A surface that mixes aromatic rings, charged side chains and exposed backbone asks a binder to cover greasy patches without stranding the polar groups between them. The NLP/P60 protein from Nocardioides presents such a site, built largely from loops.

Target sequence: MFTALPSIVRVSGRTGLRVAFSGALALGLLTSAPTADAHATTGFSPAGEHHRHAHHQKQPPASPSAKRIGHAISVAMAQKGDPYAYGAAGPGSFDCSGLTYYSYRKAGFKHIPRTSSAQAHFAQRIKRSAMKRGDLIFFYDGGGVYHVGVYAGFNHGHRWVLHAPYSGTRVRTDKLWTDRWFPGTLRFR

Starting design, a helical minibinder of 66 residues: QVLTHDERFHREVLRDSRELIDEIEKIDPALAKRFRKALEEAAKSVAGLNEAFQIQMAAQDVLDAQ

Predicted structure:
């Protein structure tokens, strides 16, 4: 595991702790991989080598909800860097369900409700194996759902969430940090 | 009585981090001890939540290397 930064940190061994403790490096690890990848990776075929030829597979036409989901993801990704603010639903700042509320309403899901708990009831629950980018990830504890984000894709062996995490942070992508979550989709609405 | 969103988030991160560090102890006890110490410092306030998150990411990276 590891990608120890080249420099002077010179970890002798398995001290991801130092990286995490130093802060800046762990921060880089925390934010580095997913955002661009989910965004930039495939469809672009850097320089277009991709489109030639051998791709005999046809994609079915996107459903209207799939197109709206794609739009919602684009809106949510555009909010990266905006601050977390309790009660906010954009523009310019968001709490967790405010980000999803703002993004999915702009994409045509006019009936998405405001709170994360209500969103969990509004979405259709699905199995983790059926998740696609743009489905929602609902996080729970003993008191029920307390947090929500947008599934940003699978990269580097992990699922990633685009969300407004908590006070003092900004909209970003993170690796899932817990197993106490379930997905829900708006693809069939 | 009712925890805030940030408090619920912090509590879950701490719980999940302890579980990951317990797994690390099975393969590298000295590293697990260092992670626990760092996590204890982060847990002293909700302001330490971002650092707890960084510790958890590092712990995941260690387990991924298995």
């Amino acid at each position: 595991m590891f990608t120890a930064l080249p420099s002077i940190v010179r970890v002798s061994g398995r001290t991801g702790l130092r990286v995490a403790f130093s802060g800046a490096l762990a921060l880089g690890l925390l934010t580095s991989a997913p955002t661009a990848d989910a965004h930039a990776t495939t469809g672009f075929s850097p320089a277009g080598e991709h489109h030639r030829h051998a791709h005999h597979q046809k994609q079915p036409p996107a459903s209207p909800s799939a197109k709206r989901i794609g739009h919602a993801i684009s809106v949510a990704m555009a909010q990266k860097g905006d601050p977390y603010a309790y009660g906010a639903a954009g523009p310019g700042s968001f709490d967790c369900s405010g980000l999803t509320y703002y993004s999915y309403r702009k994409a045509g899901f006019k009936h998405i409700p405001r709170t994360s708990s209500a969103q969990a009831h509004f979405a259709q629950r699905i199995k983790r194996s059926a998740m696609k980018r743009g489905d929602l990830i609902f996080f729970y504890d003993g008191g029920g759902v307390y947090h929500v984000g947008v599934y940003a894709g699978f990269n580097h062996g992990h699922r990633w969430v685009l969300h407004a995490p908590y006070s003092g942070t900004r909209v970003r992508t993170d690796k899932l940090w817990t197993d106490r979550w379930f997905p829900g989709t708006l693809r069939f609405r | 009585q009712v925890l805030t969103h940030d408090e619920r988030f912090h509590r879950e991160v701490l719980r999940d981090s302890r579980e990951l560090i317990d797994e690390i102890e099975k393969i590298d006890p000295a590293l697990a001890k260092r992670f626990r110490k760092a996590l204890e410092e982060a847990a002293k306030s909700v302001a330490g939540l971002n650092e707890a998150f960084q510790i958890q990411m590092a712990a995941q990276d260690v387990l991924d290397a298995q």

All structures and changes in binding here come from computation, not from experiment. Each step makes one swap in the incumbent, the best design so far.

## Step 1: V13Y

V13, on binder helix 1, only grazes target W177. Carrying V13Y, the binder is predicted to attach less firmly. The tyrosine lies against W177, but the binder moves and its Q56 loses hold of that residue, suggesting that the ring crowds its neighbours.

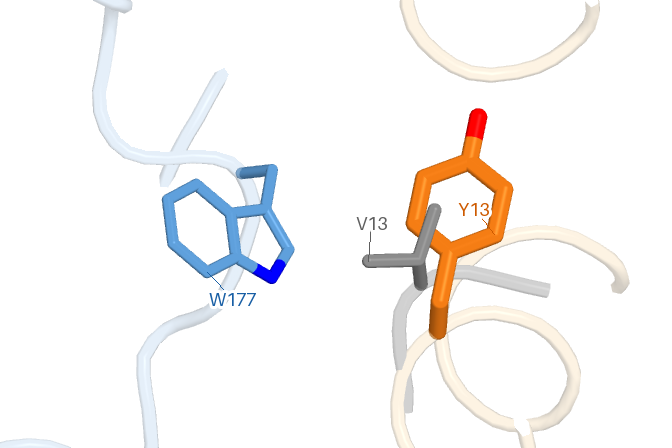
V13Y beside target W177, with the old side chain gray, the new one orange and target residues blue. Each close-up shows one of several predicted models, with close polar atoms joined by dashes; a bond that most other predictions lack is treated as absent in the text.

## Step 2: D6A

Binder D6, on helix 1, hydrogen-bonds to both the backbone and side chain of target S167. With D6A, the design is expected to bind far less strongly. The variant cannot be placed reliably, plausibly because alanine can make neither bond.

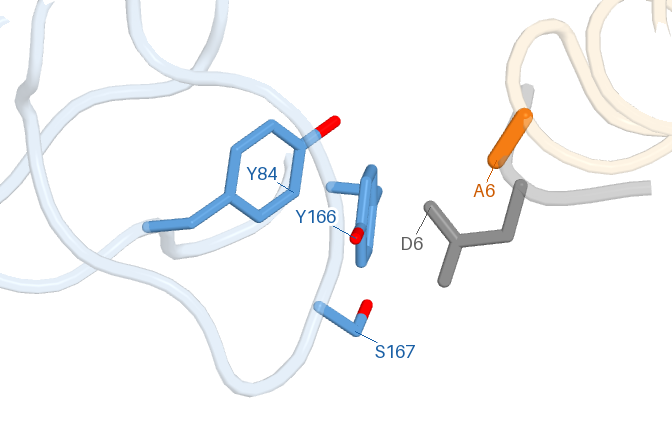
D6A with target Y84, Y166 and S167, overlaid on the earlier pose.

## Step 3: F35W

F35, on binder helix 2, has no lasting contact with the target. In modelled binding, the F35W variant is greatly impaired. Tryptophan finds no partner either, while the binder repositions and its Q56 stops resting on target W177. These changes hardly explain so large a loss.

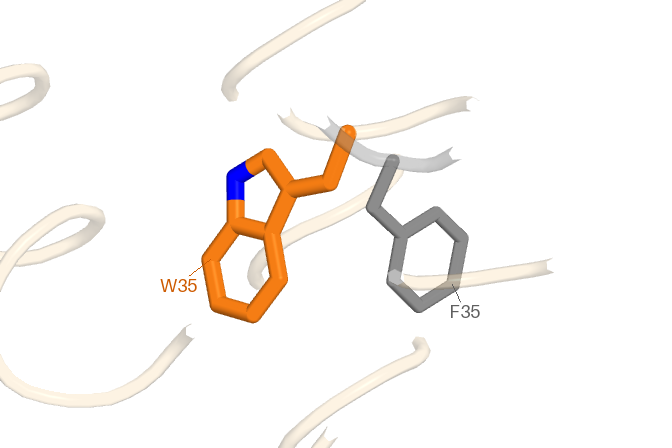
F35W, with no target residue near enough to draw.

## Step 4: Q54E

Q54, on binder helix 3, also lacks a regular partner on the target. Carrying Q54E, the binder is computed to attach less firmly. The glutamate stays unengaged, and again binder Q56 loses its packing against target W177. The added charge may matter, but no direct contact shows how.

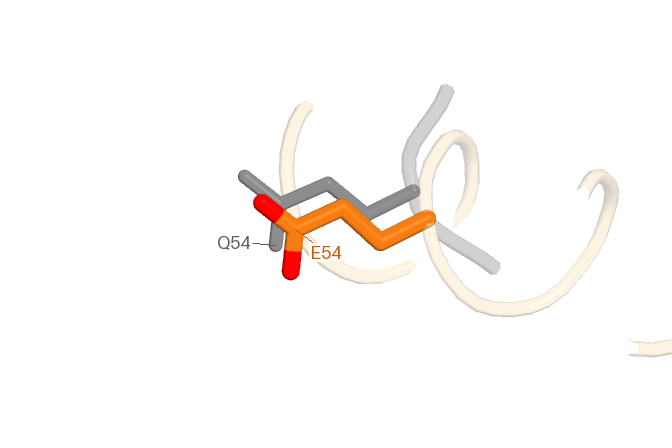
Q54E, with no target residue in drawing range.

## Step 5: R8A

From helix 1, binder R8 forms a salt bridge with target D141, hydrogen-bonds to the G144 backbone and leans on Y146. If edited by R8A, the design is predicted to bind much less strongly. No dependable arrangement emerges, probably because alanine has neither the charge nor the reach for those contacts.

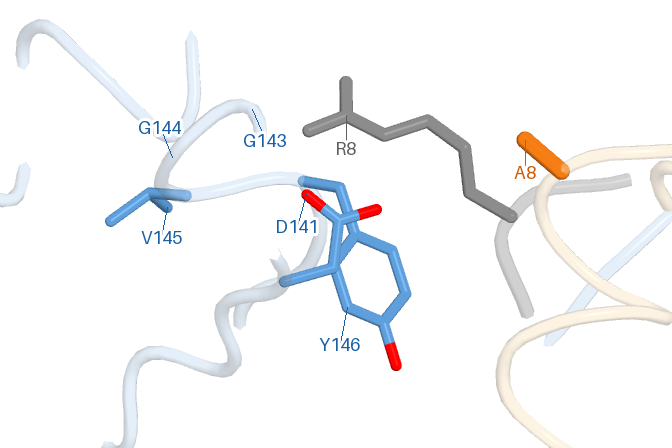
R8A with target D141, G144 and Y146, overlaid on the earlier pose.

## Step 6: Q60D

Binder Q60, on helix 3, lightly brushes target H158, K175, L176 and W177. Predicted binding of the Q60D variant is severely impaired. Its placement is uncertain, and such faint contacts do not explain the drop. A short, charged side chain may suit this spot poorly, and aspartate also tends to weaken helices.

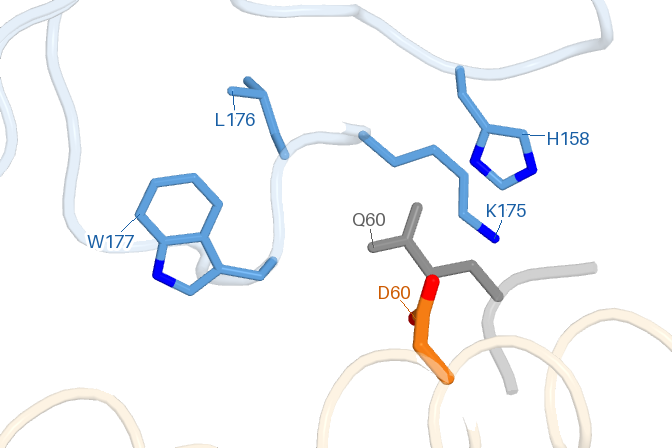
Q60D near target H158, K175, L176 and W177.

## Step 7: F9N

F9, on binder helix 1, nestles among target Y146, H147, P165, Y166 and W177. Carrying F9N, the binder is expected to attach far less firmly. No convincing complex forms in the model, likely because a small amide cannot fill this aromatic hollow. The starting design remains the incumbent.

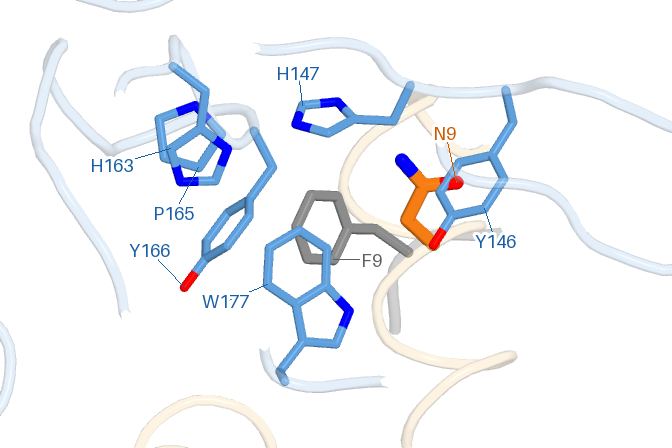
F9N among target Y146, H147, Y166 and W177, overlaid on the earlier pose.

## Step 8: D16S

Binder D16, on helix 1, touches and hydrogen-bonds to target T178. With D16S, the design is predicted to bind far more strongly, and it becomes the incumbent.

Serine still touches T178 but bonds to the backbone of target W177. As the binder resettles, its E12 and R15 bond to T178, its V13 rests against W177, and E12 escapes the like charge of target D141. A small, neutral hydroxyl probably lets this stretch of helix seat better on the loop.

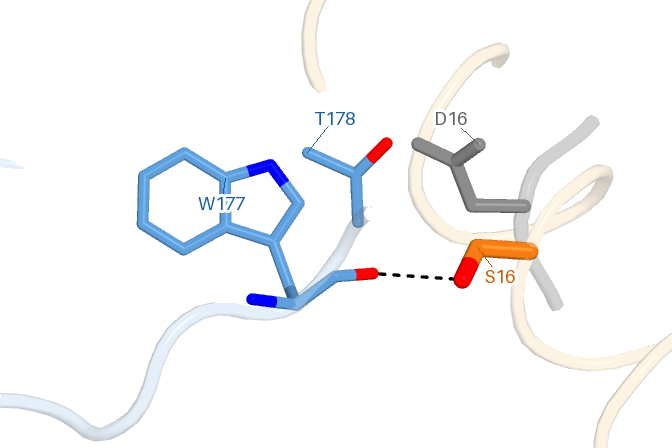
D16S beside target W177 and T178.

## Step 9: M57Q

M57, on binder helix 3, lies against target K175 and W177. Computed binding of the M57Q variant is essentially unchanged. Glutamine gives up W177, keeps K175 and hydrogen-bonds to its backbone, apparently an even trade. The incumbent keeps methionine.

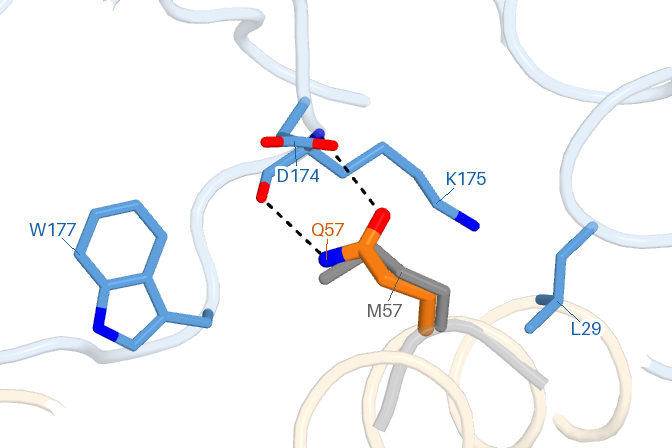
M57Q with target L29, D174, K175 and W177.

## Step 10: D64Y

Near the end of helix 3, binder D64 hydrogen-bonds to target H158. Carrying D64Y, the binder is modelled to attach with about equal firmness. Tyrosine instead bonds to the target's H156 backbone and touches H156 and G157. This edge seems tolerant, and the swap is not kept.

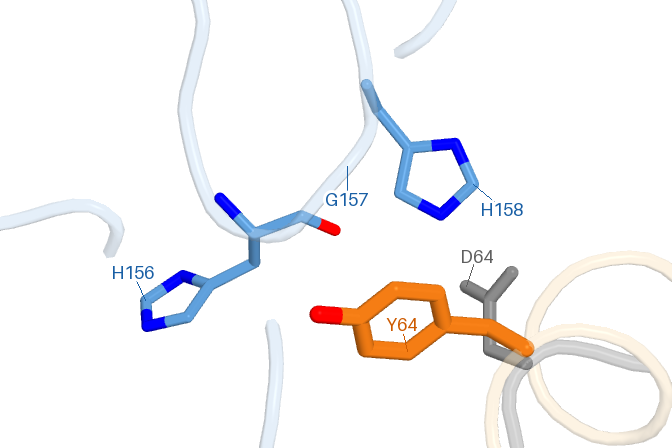
D64Y beside target H156, G157 and H158.

## Step 11: I55L

Binder I55, on helix 3, does not consistently reach the target. If edited by I55L, the design is expected to bind less strongly. Leucine makes no lasting contact either, but binder F53 slips off target Y166. The altered branching may change how the helices fit together.

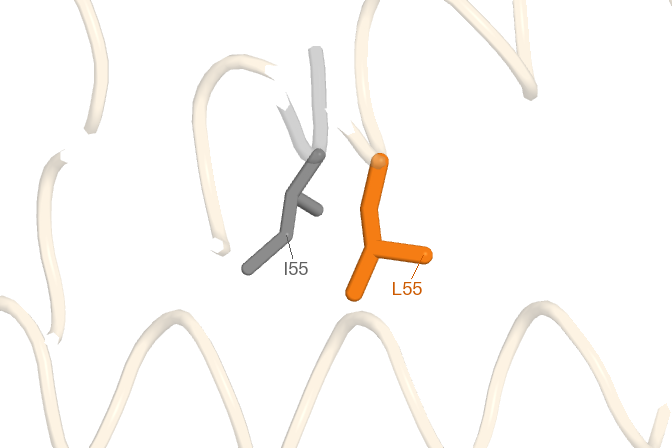
I55L, with no target residue close enough to show.

## Step 12: D6I

In the incumbent, binder D6 retains its hydrogen bonds to target S167. Predicted binding of the D6I variant is impaired. Isoleucine loses those bonds and leans on target Y166, which binder F53 leaves. Taken with D6A, this suggests that nonpolar contact cannot fully replace the bonds to S167.

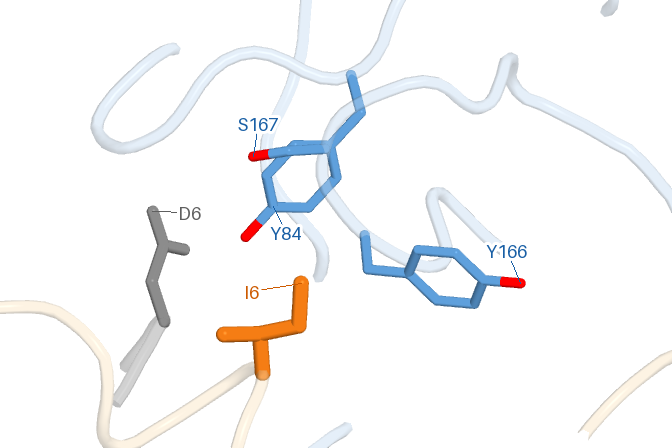
D6I with target Y84, Y166 and S167.

## Step 13: E19D

E19, on binder helix 1, sits near the similarly negative target D179. Carrying E19D, the binder is predicted to attach about as firmly. The shorter acid avoids D179 but gains no partner, so that repulsion may be minor. Glutamate stays.

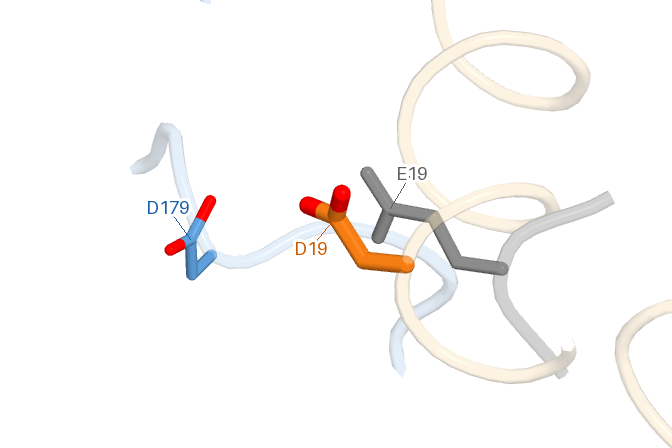
E19D near target D179.

## Step 14: E12W

Binder E12, on helix 1, forms a salt bridge with target R180, hydrogen-bonds to T178 and touches both T178 and Y146. With E12W, the design is computed to bind much less strongly. Tryptophan lies against target D141, Y146 and R180 without those polar links, and binder R15 and S16 lose contacts with T178. The bulky ring appears to break up a shared polar network.

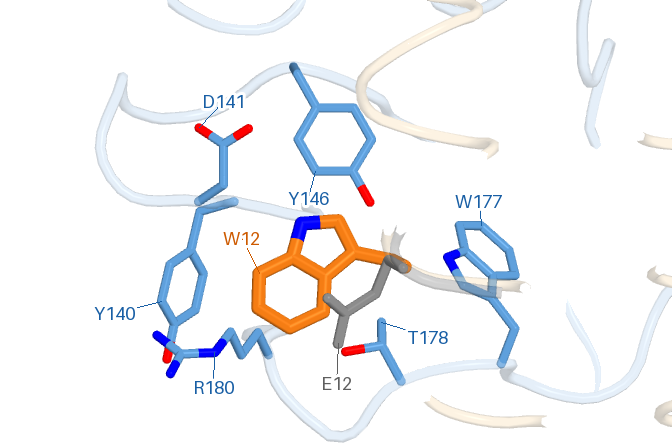
E12W among target D141, Y146, T178 and R180.

## Step 15: Q60E

Binder Q60 now hydrogen-bonds to the backbone of target L176. In modelled binding, the Q60E variant is roughly unchanged, and it is not kept. Glutamate turns to target R14 and bonds to the T15 backbone. Charge alone thus seems unlikely to explain Q60D, although that swap belongs to a different incumbent.

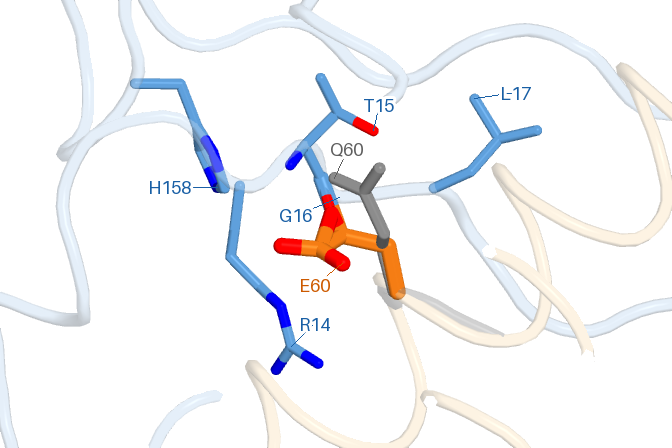
Q60E with target R14, T15, L17 and H158.

## Step 16: Q56N

Q56, on binder helix 3, rests on target W177 and hydrogen-bonds to its backbone. Carrying Q56N, the binder is expected to attach more firmly, and the swap joins D16S in the incumbent. Asparagine preserves both interactions, while binder F35 and I55 now meet target P6 and L5, respectively. The shorter amide may draw helices 2 and 3 toward the target.

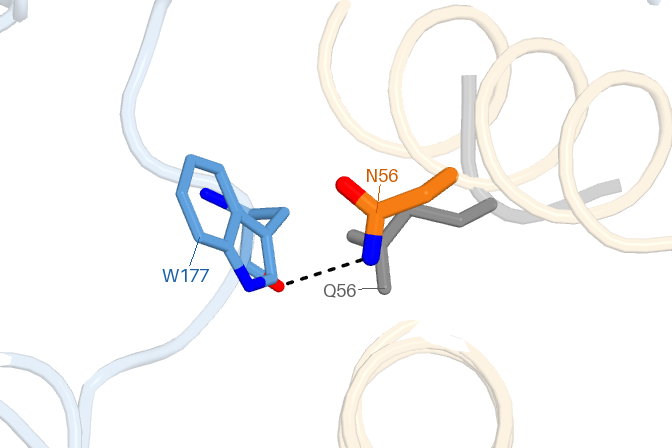
Q56N beside target W177.

## Step 17: L31Y

L31, on binder helix 2, contacts target P6 and V19. If edited by L31Y, the design is predicted to bind about as strongly. Tyrosine retains only V19, so its extra bulk seems to add nothing. Leucine stays.

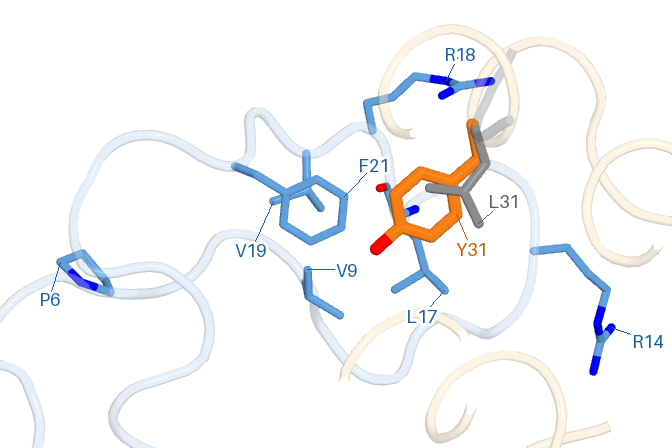
L31Y with target P6, V19 and F21.

## What this target wants

The best design overall is D16S/Q56N, predicted to bind far more strongly than the start, with a confidently modelled interface.

Final sequence: QVLTHDERFHREVLRSSRELIDEIEKIDPALAKRFRKALEEAAKSVAGLNEAFQINMAAQDVLDAQ

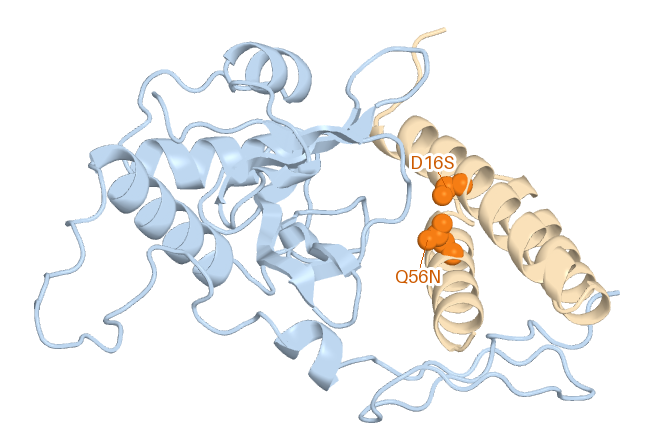
The final complex, with the target pale blue, the binder pale orange and the D16S/Q56N side chains as orange spheres.

The predictions favor an aromatic residue at binder position 9, set among target Y146, H147, Y166 and W177, with polar anchors around it. Along helix 1, these are D6 for target S167, R8 for target D141 and G144, and E12 for target T178 and R180. Beside the backbone of target W177, they favor compact, neutral hydrogen-bonding groups: serine at binder position 16 and asparagine at 56.

Binder positions 19, 31, 57 and 64 each tolerate the one alternative tried, and 60 accepts glutamine or glutamate. The predictions disfavor stripping the anchors, placing large rings at 12 or 13, and putting aspartate at 60. They also count against F35W, Q54E and I55L, so a residue with no direct hold on the target is not necessarily free to change.